# A nanobody against a Streptomyces toxin type 44 domain

A valine on one of the target's helices marks the spot where the starting nanobody's framework and CDR3 loop meet. The target is a polymorphic toxin type 44 domain-containing protein from Streptomyces, possibly just one domain of it. All structures and binding effects here are computed, not measured, and may be mistaken.

Target sequence: MDGNVAETWIFEEMKRSAKSDTVGQIRSLLDKPEWYEFGRNYGSDINAALTMWGVKVAPGQDWDHKPLLQERYDLQTLDDYYFKQPGTNREVFYDIYSDVHYGYVGRAAGFDADTLIKGASLGETLLTGDDDQGDQITMRVGMDLYDKYGDNLTEEQLRQGINDAMDRMEQAQRNGENVPQVGNRK

Starting nanobody: QVQLQESGGGLVQAGGSLRLSCTTSGLNDADYAYSWFRQAPGEEREFVGAINDQLNLLDYADSVKGRFTISRDNAKNTFYLQMNSLKTEDTAVYYCAAVNVLGLYFLEFGLYWGQGTQVTVSS

A model of the two together, with the target as the first chain:
């Protein structure tokens, strides 16, 4: 598949999601002074924020982009799931777009990186018995994009972030790690 | 087999009150956020509030604070939304949900929805 169309679409999704009422409400719950963390209200606010987050990112919900990508681009065979990066021989597995959205929007909502990574990693570990290093790389790239550019992220900056994620995954492959999400066209 | 069923919706005049109930069955022993959401036509589903004493959770959206109260009766596997001082902007389909708030298990399970009950507030 052509990576340009997926990048453009997920870019617009990231902008829309980061500006959503849901992110605004989560930010309001999480943006508290340090002294507030010791009160009963702070624990309640964190759990309410996690409730709102979970409803959005749970399987089949609005911010679960894997099924949305599958339907949008009619992904049928394994080769369809790999998207070609513009101007390169490289291709990347479709979940990179979902992971970057997750990381970017999670930081926009005010969740710390450890919460976002542990949530995704523990869920995957409990279900599969393994933790996917490729998914952690791509989620962290999404978080870094928000931390660096915030609401002013451009599509070119997203593309560079995706290229950087692919570079990191290729380095992990060269170090002997099992990271199947990135490859080259023949 | 998990089931959540709302009841108590209907037509009410502005300033009036209404109590919604959500009866749960088939839930495991996880600490769920027992939650209410609502959706007006053409809008996204929005958080109304949630309760669980084990999670220190009792929280409400700013738009309903002071007017709505969530309570739970563990013996009846039921939680409630008491809505007072209703306004026309409270008109929506109200959904109950049980949400595993650890976040760590959202990927395949731990989110259950009711079917929704209509609340209509007339002026």
């Amino acid at each position: 598949m052509d990576g340009n169309v997926a990048e453009t679409w997920i870019f617009e999704e990231m902008k829309r999601s980061a500006k959503s009422d849901t992110v605004g409400q989560i930010r309001s719950l999480l943006d508290k002074p340090e002294w507030y963390e010791f009160g009963r209200n702070y624990g309640s606010d964190i759990n309410a924020a996690l409730t709102m987050w979970g409803v959005k990112v749970a399987p089949g919900q609005d911010w679960d982009h894997k099924p949305l990508l599958q339907e949008r681009y009619d992904l049928q065979t394994l080769d369809d799931y790999y998207f070609k990066q513009p101007g390169t021989n490289r291709e990347v597995f479709y979940d990179i777009y979902s992971d970057v959205h997750y990381g970017y929007v999670g930081r926009a909502a005010g969740f710390d990186a450890d919460t976002l990574i542990k949530g995704a990693s523990l869920g995957e570990t409990l279900l599969t018995g393994d933790d996917d290093q490729g998914d952690q790389i791509t989620m962290r790239v999404g978080m870094d994009l928000y931390d660096k550019y915030g609401d002013n992220l451009t599509e070119e900056q997203l593309r560079q972030g995706i290229n950087d994620a692919m570079d990191r995954m290729e380095q992990a492959q060269r170090n002997g790690e099992n990271v199947p999400q990135v490859g080259n066209r023949k | 087999q998990v089931q959540l069923q709302e009841s108590g919706g209907g037509l009410v005049q502005a300033g009036g009150s209404l109590r919604l109930s959500c009866t749960t069955s088939g839930l495991n022993d996880a600490d769920y956020a027992y939650s209410w959401f609502r959706q007006a036509p053409g809008e996204e589903r929005e958080f109304v509030g949630a309760i669980n004493d084990q999670l220190n959770l009792l929280d409400y959206a700013d738009s309903v604070k002071g007017r709505f109260t969530i309570s739970r009766d563990n013996a009846k596997n039921t939680f409630y939304l008491q809505m007072n001082s209703l306004k026309t902007e409270d008109t929506a389909v109200y959904y109950c949900a049980a949400v595993n708030v650890l976040g760590l298990y959202f990927l395949e399970f731990g989110l259950y929805w009711g079917q929704g009950t209509q609340v209509t507030v007339s002026s």

Numbering runs sequentially along each chain and follows no antibody scheme. The valine is target V55, covered by binder F37, V99, L111 and W113. CDR2 lies along target S44 to A48, while CDR3 reaches target G123, L126 and L127. Each candidate is made from the best design so far, called the template, and compared with it.

## 1. A33L/L104Y/F106W

A33L/L104Y/F106W ranks far worse. In the template, CDR1 residue A33 sits against target T51, while in CDR3 L104 grazes target K118, G119 and L122, and F106 grazes the helix around target G54. All three side chains grow, so crowding is plausible, but the candidate has no reliable pose to show it.

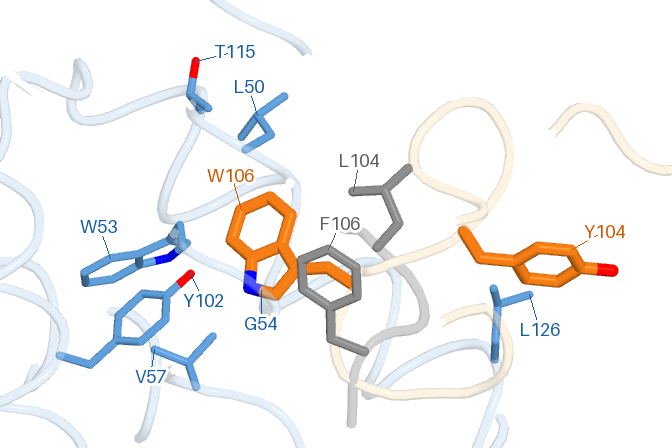
F106W and L104Y near target L50, W53, G54 and L126, with old side chains gray, new ones orange and target residues blue. The close-ups each come from a single predicted structure, whose polar contacts are dashed; the text goes by what most predictions agree on, which may be fewer bonds.

## 2. N56S/D59S/F106Y

N56S/D59S/F106Y is predicted to bind much worse. In CDR2, N56 makes a backbone hydrogen bond with target S44, and D59 bonds to the backbone of target D45 and rests on target A48. Serine would remove the like-charge pairing of the two aspartates, but may be too short to keep the hydrogen bond. No dependable pose emerges, and the hydroxyl added at 106 cannot be judged separately.

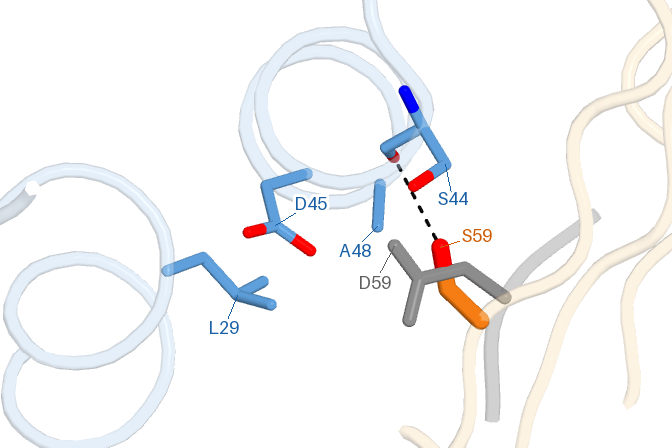
D59S beside target L29, S44, D45 and A48.

## 3. N56D/L58F/F106R

N56D/L58F/F106R is expected to be a weaker binder. The pose moves, D56 and F58 lose the backbone bonds their predecessors made to target S44, and R106 finds no lasting partner. Binder L55 also loses its bond to target N47, and L57 leaves target A48. This loosening of CDR2 probably explains the drop.

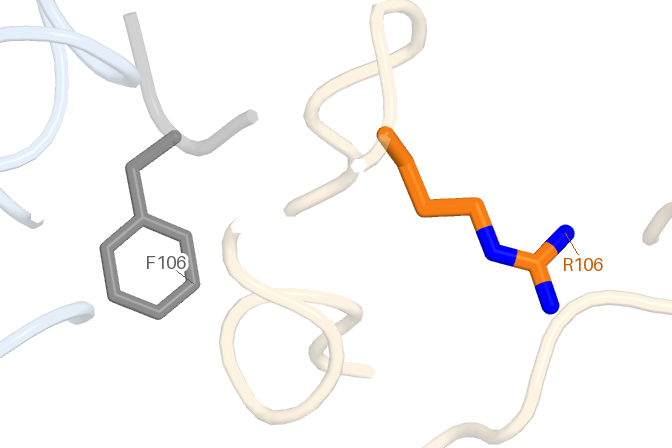
F106R, with the old binder laid onto the new pose and no target residue close enough to draw.

## 4. L104N/L111V

L104N/L111V ranks better and becomes the template. The shorter V111 keeps the leucine's packing on target V55 and Q61. N104 gives up a faint touch on the target, and a polar side chain may suit such an exposed spot, though the contacts do not clearly explain the gain.

The pose also shifts. In this template, binder N56 bonds to target N41, Y105 lies on target V57, and L107 has no regular contact.

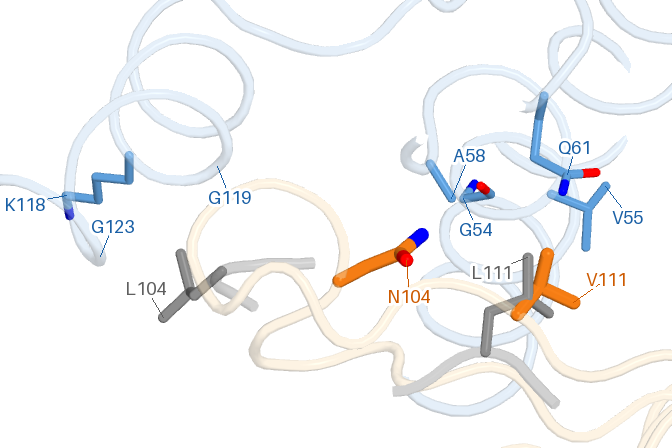
L111V and L104N with target V55, Q61, K118 and G119.

## 5. V99L/V101L

With V99L/V101L, predicted binding is about the same, so the template stays. Both positions are in CDR3. L99 keeps target T51 and G54 but loses V55, and L101 keeps target L50 while trading T51 for N47. Binder F106 gains packing on target W53 and G54. The longer side chains seem to redistribute contact without improving it.

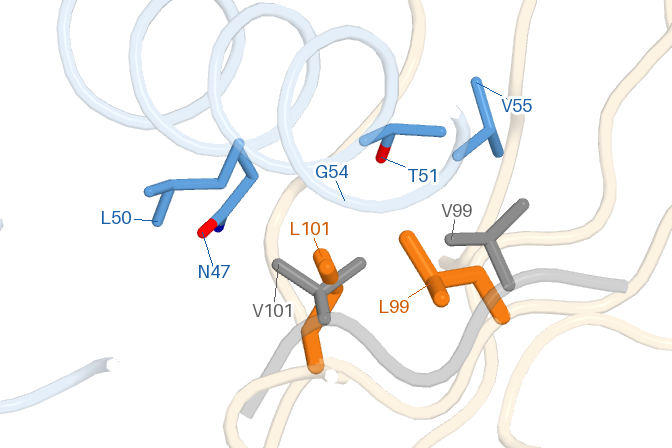
V99L and V101L against target N47, L50, T51, G54 and V55.

## 6. A33V/L57W/L58Q

A33V/L57W/L58Q ranks far below the template, and the model cannot place it with confidence. The template's L57 fits against target S44, N47 and A48, and L58 bonds to target S44 through its backbone. Tryptophan may be too bulky for that fit, and valine at 33 could crowd target T51.

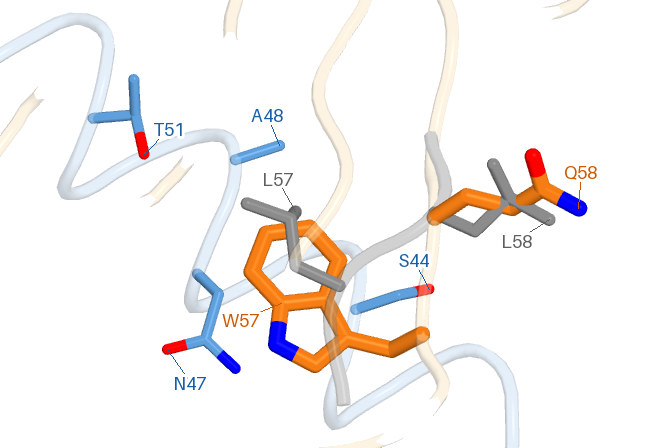
L57W and L58Q near target S44, N47, A48 and T51.

## 7. L58M/D59M

L58M/D59M is expected to be a much weaker binder, with no trustworthy pose. Methionine at 58 could in principle keep the backbone bond to target S44, but at 59 it cannot replace the carboxylate's bond to the target D45 backbone. As in candidate 2, that bond may be worth more than relief from the nearby like charge.

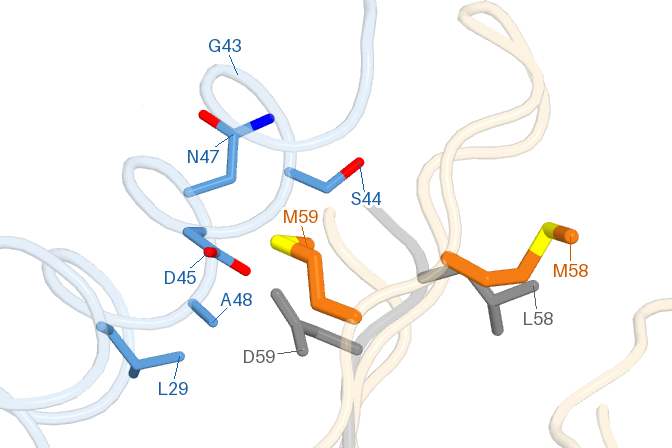
D59M and L58M beside target S44, D45, N47 and A48.

## 8. S35A/L57M/L58Y

For S35A/L57M/L58Y, the prediction is far worse binding and an unresolved pose. S35, in CDR1, only brushes target T51, whereas L57 and L58 hold CDR2 against the helix at target S44 to A48. The CDR2 edits are therefore the likelier cause, though neither is tested alone.

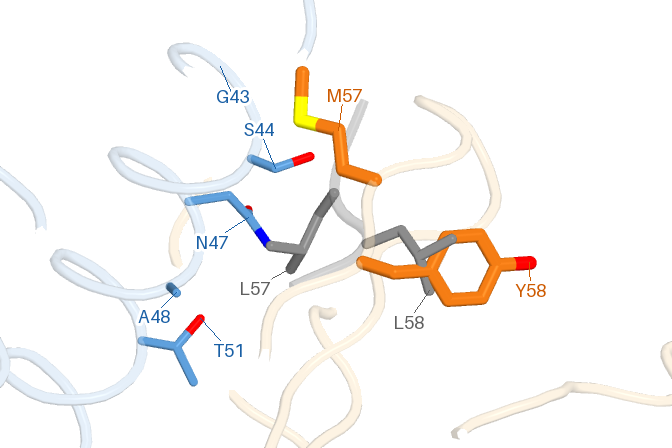
L57M and L58Y with target S44, N47, A48 and T51.

## 9. N56S/E108I/G110R

N56S/E108I/G110R ranks much worse. S56 keeps the hydrogen bond to target N41. In CDR3, I108 makes no more contact than the glutamate did, and R110 loses the glycine's light touch on target A58.

In the shifted pose, binder L55 loses its bond to target N47, L57 leaves target N47 and A48, and K65 approaches the like-charged target K32. New packing of binder L58 on target A48 and D59 on target L29 apparently does not compensate.

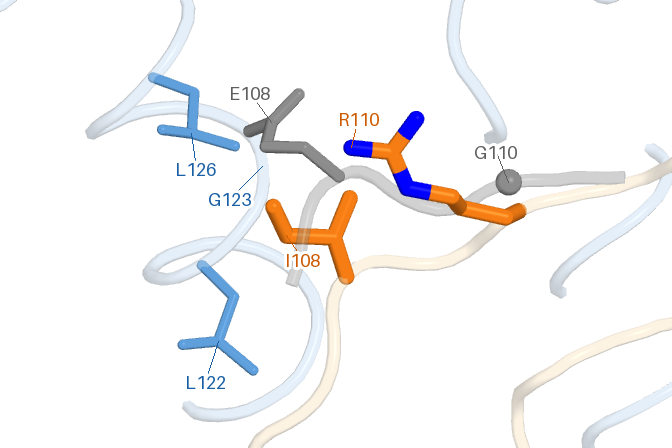
E108I and G110R near target L122, G123 and L126, with the old binder laid onto the new pose.

## 10. N56D/N104Q/V111A

N56D/N104Q/V111A is predicted to bind far worse and yields no convincing pose. Aspartate at 56 adds charge where asparagine bonded to target N41, and alanine may be too small to cover target V55 and Q61 as V111 does. Position 104 has no regular contact to lose.

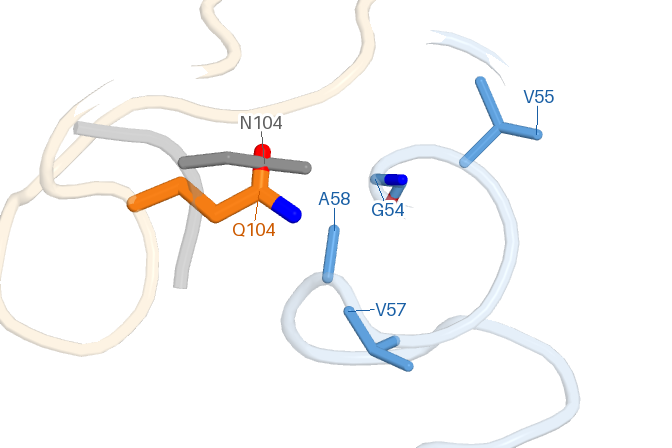
N104Q near target G54, V55, V57 and A58, with the candidate laid onto the template's pose.

## 11. L57S/Y105G

L57S/Y105G ranks far worse. S57 gains a hydrogen bond to target N47 but gives up the leucine's packing on target S44, N47 and A48. The backbone bonds of binder L55 and L58 disappear too, although D59 now touches target S44. In CDR3, glycine removes the ring that lay on target V57. The new polar contact seems a poor trade for these losses.

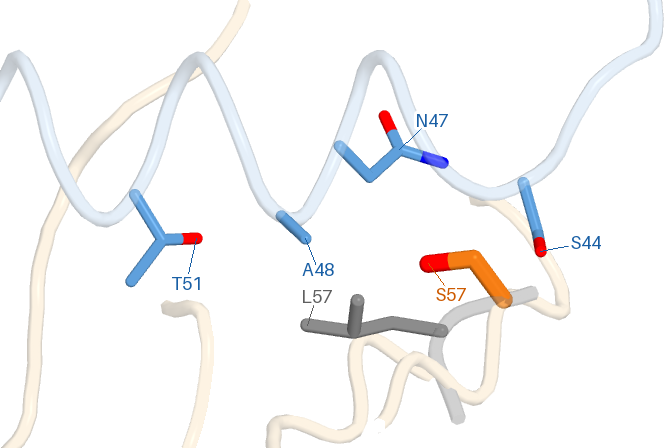
L57S against target S44, N47, A48 and T51.

## 12. L55D/L58T/Y105G

A much weaker binder is expected from L55D/L58T/Y105G. The pose changes, D55 loses the backbone bond to target N47, and T58 merely skims target S44. Binder L57 comes off target N47 and A48, and G105 touches nothing consistently. The lost CDR2 bonds use the main chain, so the side chains here may matter by shaping the loop.

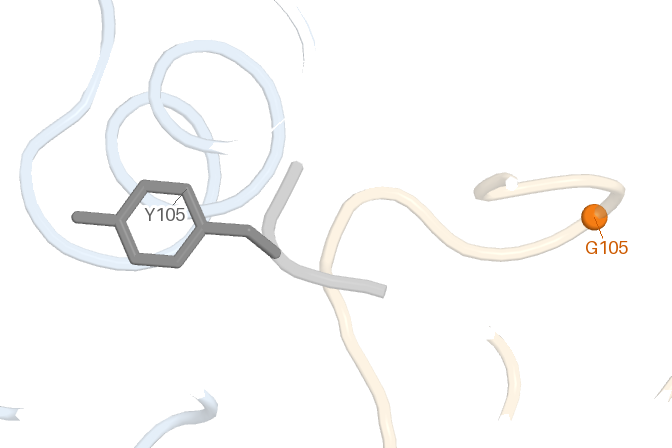
Y105G, with the old binder laid onto the new pose and no target residue within drawing range.

## 13. L55Q/Y105W/V111N

L55Q/Y105W/V111N ranks well below the template, a large drop that leaves its pose uncertain. Polar amides replace L55, whose backbone bonds to target N47, and V111, which covers target V55. A larger ring replaces the tyrosine on target V57. Asparagine looks ill suited to covering a valine, but any of the edits could be responsible.

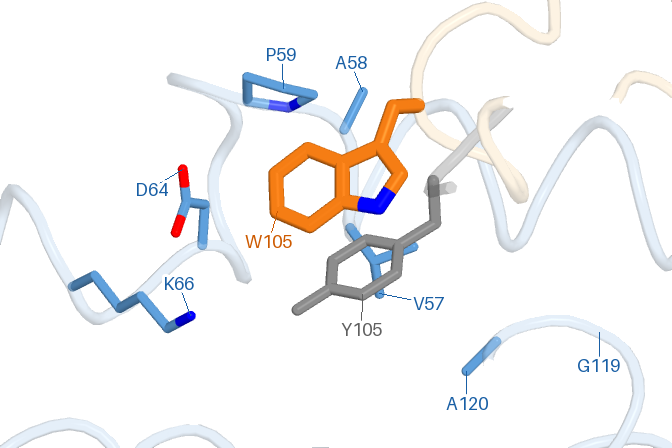
Y105W near target V57, A58, P59 and G119.

## 14. S35Y/E108L

S35Y/E108L is predicted to bind much worse, and no firm pose is found. E108 has no stable contact in the template, while S35 lies just within reach of target T51. A tyrosine there may not fit, although the effect of L108 remains unknown.

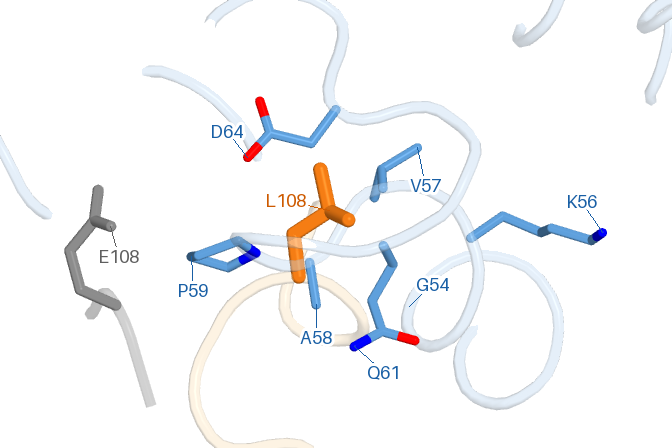
E108L near target G54, V57, A58 and P59, with the candidate laid onto the template's pose.

## 15. A30D/L107F/E108V

A30D/L107F/E108V is expected to be a stronger binder and is carried forward. Two previously idle CDR3 positions engage as the pose shifts: F107 packs on target P59, G123 and L126, and V108 on target G54 and A58. Glycine and alanine leave room for nonpolar side chains to approach closely, which probably helps. Position 30, in CDR1, stays out of contact.

Binder N56 gains a backbone bond to target N47, and D59 packs on target D45. Against that, V101 leaves target L50 and T51, and K65 nears target K32. The I108 and L108 candidates ranked far worse with different accompanying edits, so a nonpolar residue at 108 is no guarantee.

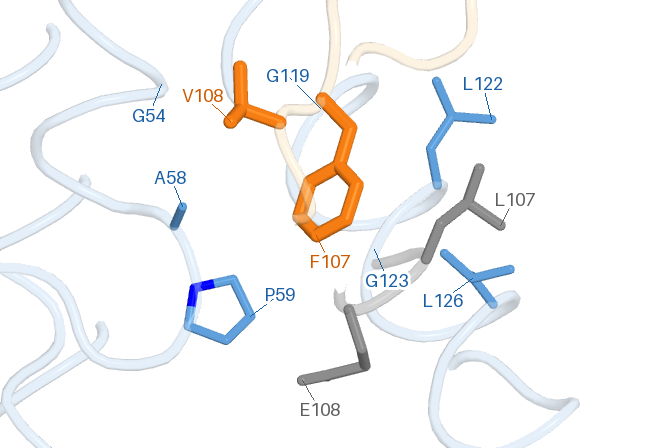
L107F and E108V with target G54, A58, P59, G123 and L126, with the old binder laid onto the new pose.

## 16. G103Y/Y105F/F106L

G103Y/Y105F/F106L ranks better and replaces the template. Y103 packs on target L122, which the glycine only grazed. F105 keeps the tyrosine's contacts, by now with target N47 and L50, so the hydroxyl seems dispensable. L106 keeps target K118 and trades L50 and T115 for L122, while binder F109 gains packing on target L127. Fuller burial of these target leucines is a plausible reason, though no edit is isolated.

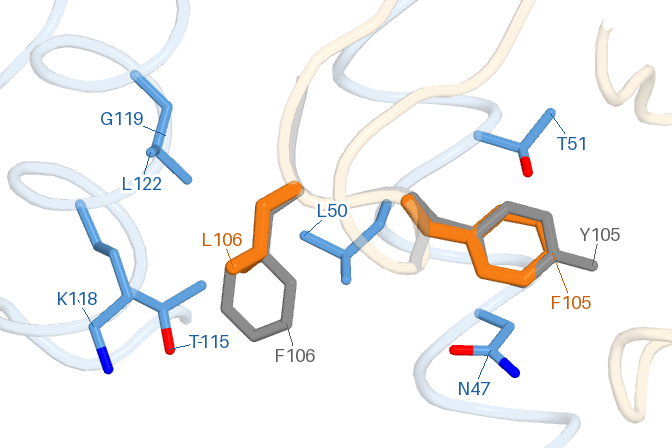
F106L and Y105F among target N47, L50, T115, K118 and L122.

## The resulting design

Candidate 16 is the best overall, ranking far better than the start with a confidently predicted interface. It carries A30D/G103Y/L104N/Y105F/F106L/L107F/E108V/L111V.

Final nanobody: QVQLQESGGGLVQAGGSLRLSCTTSGLNDDDYAYSWFRQAPGEEREFVGAINDQLNLLDYADSVKGRFTISRDNAKNTFYLQMNSLKTEDTAVYYCAAVNVLYNFLFVFGVYWGQGTQVTVSS

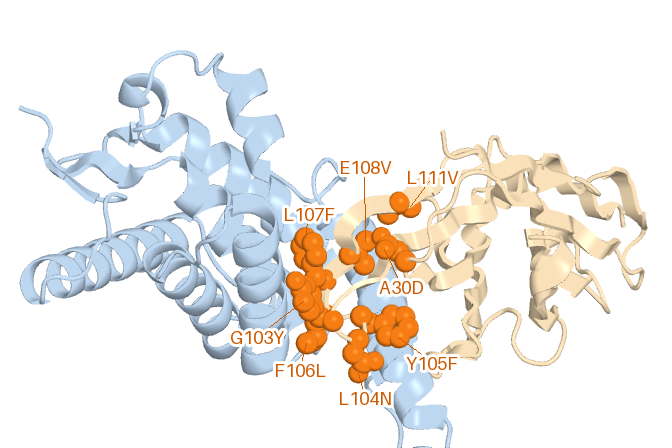
The whole final complex, with the target pale blue, the binder pale orange and side chains that differ from the start as orange spheres.

## What this target wants from a binder

The predictions favor a conserved CDR2 beside a largely nonpolar CDR3. In CDR2, binder L55, N56 and L58 supply backbone bonds to target N47 and S44, L57 supplies aliphatic packing, and D59 bonds to the target D45 backbone despite the like charge.

In CDR3, the favored set has aromatics at 103, 105, 107 and 109 and leucine at 106, together covering target L50, L122, L126 and L127. A compact valine at 108 fits against target G54 and A58, and position 104 can be polar. Binder F37, V99, V111 and W113 keep target V55 covered.

The predictions argue against editing binder positions 55 to 59, enlarging 33 or 35 beside target T51, reducing 105 to glycine, or putting alanine or asparagine at 111. Every such candidate ranks worse, but all carry several edits, so these are cautions about patterns and do not settle the effect of any single substitution.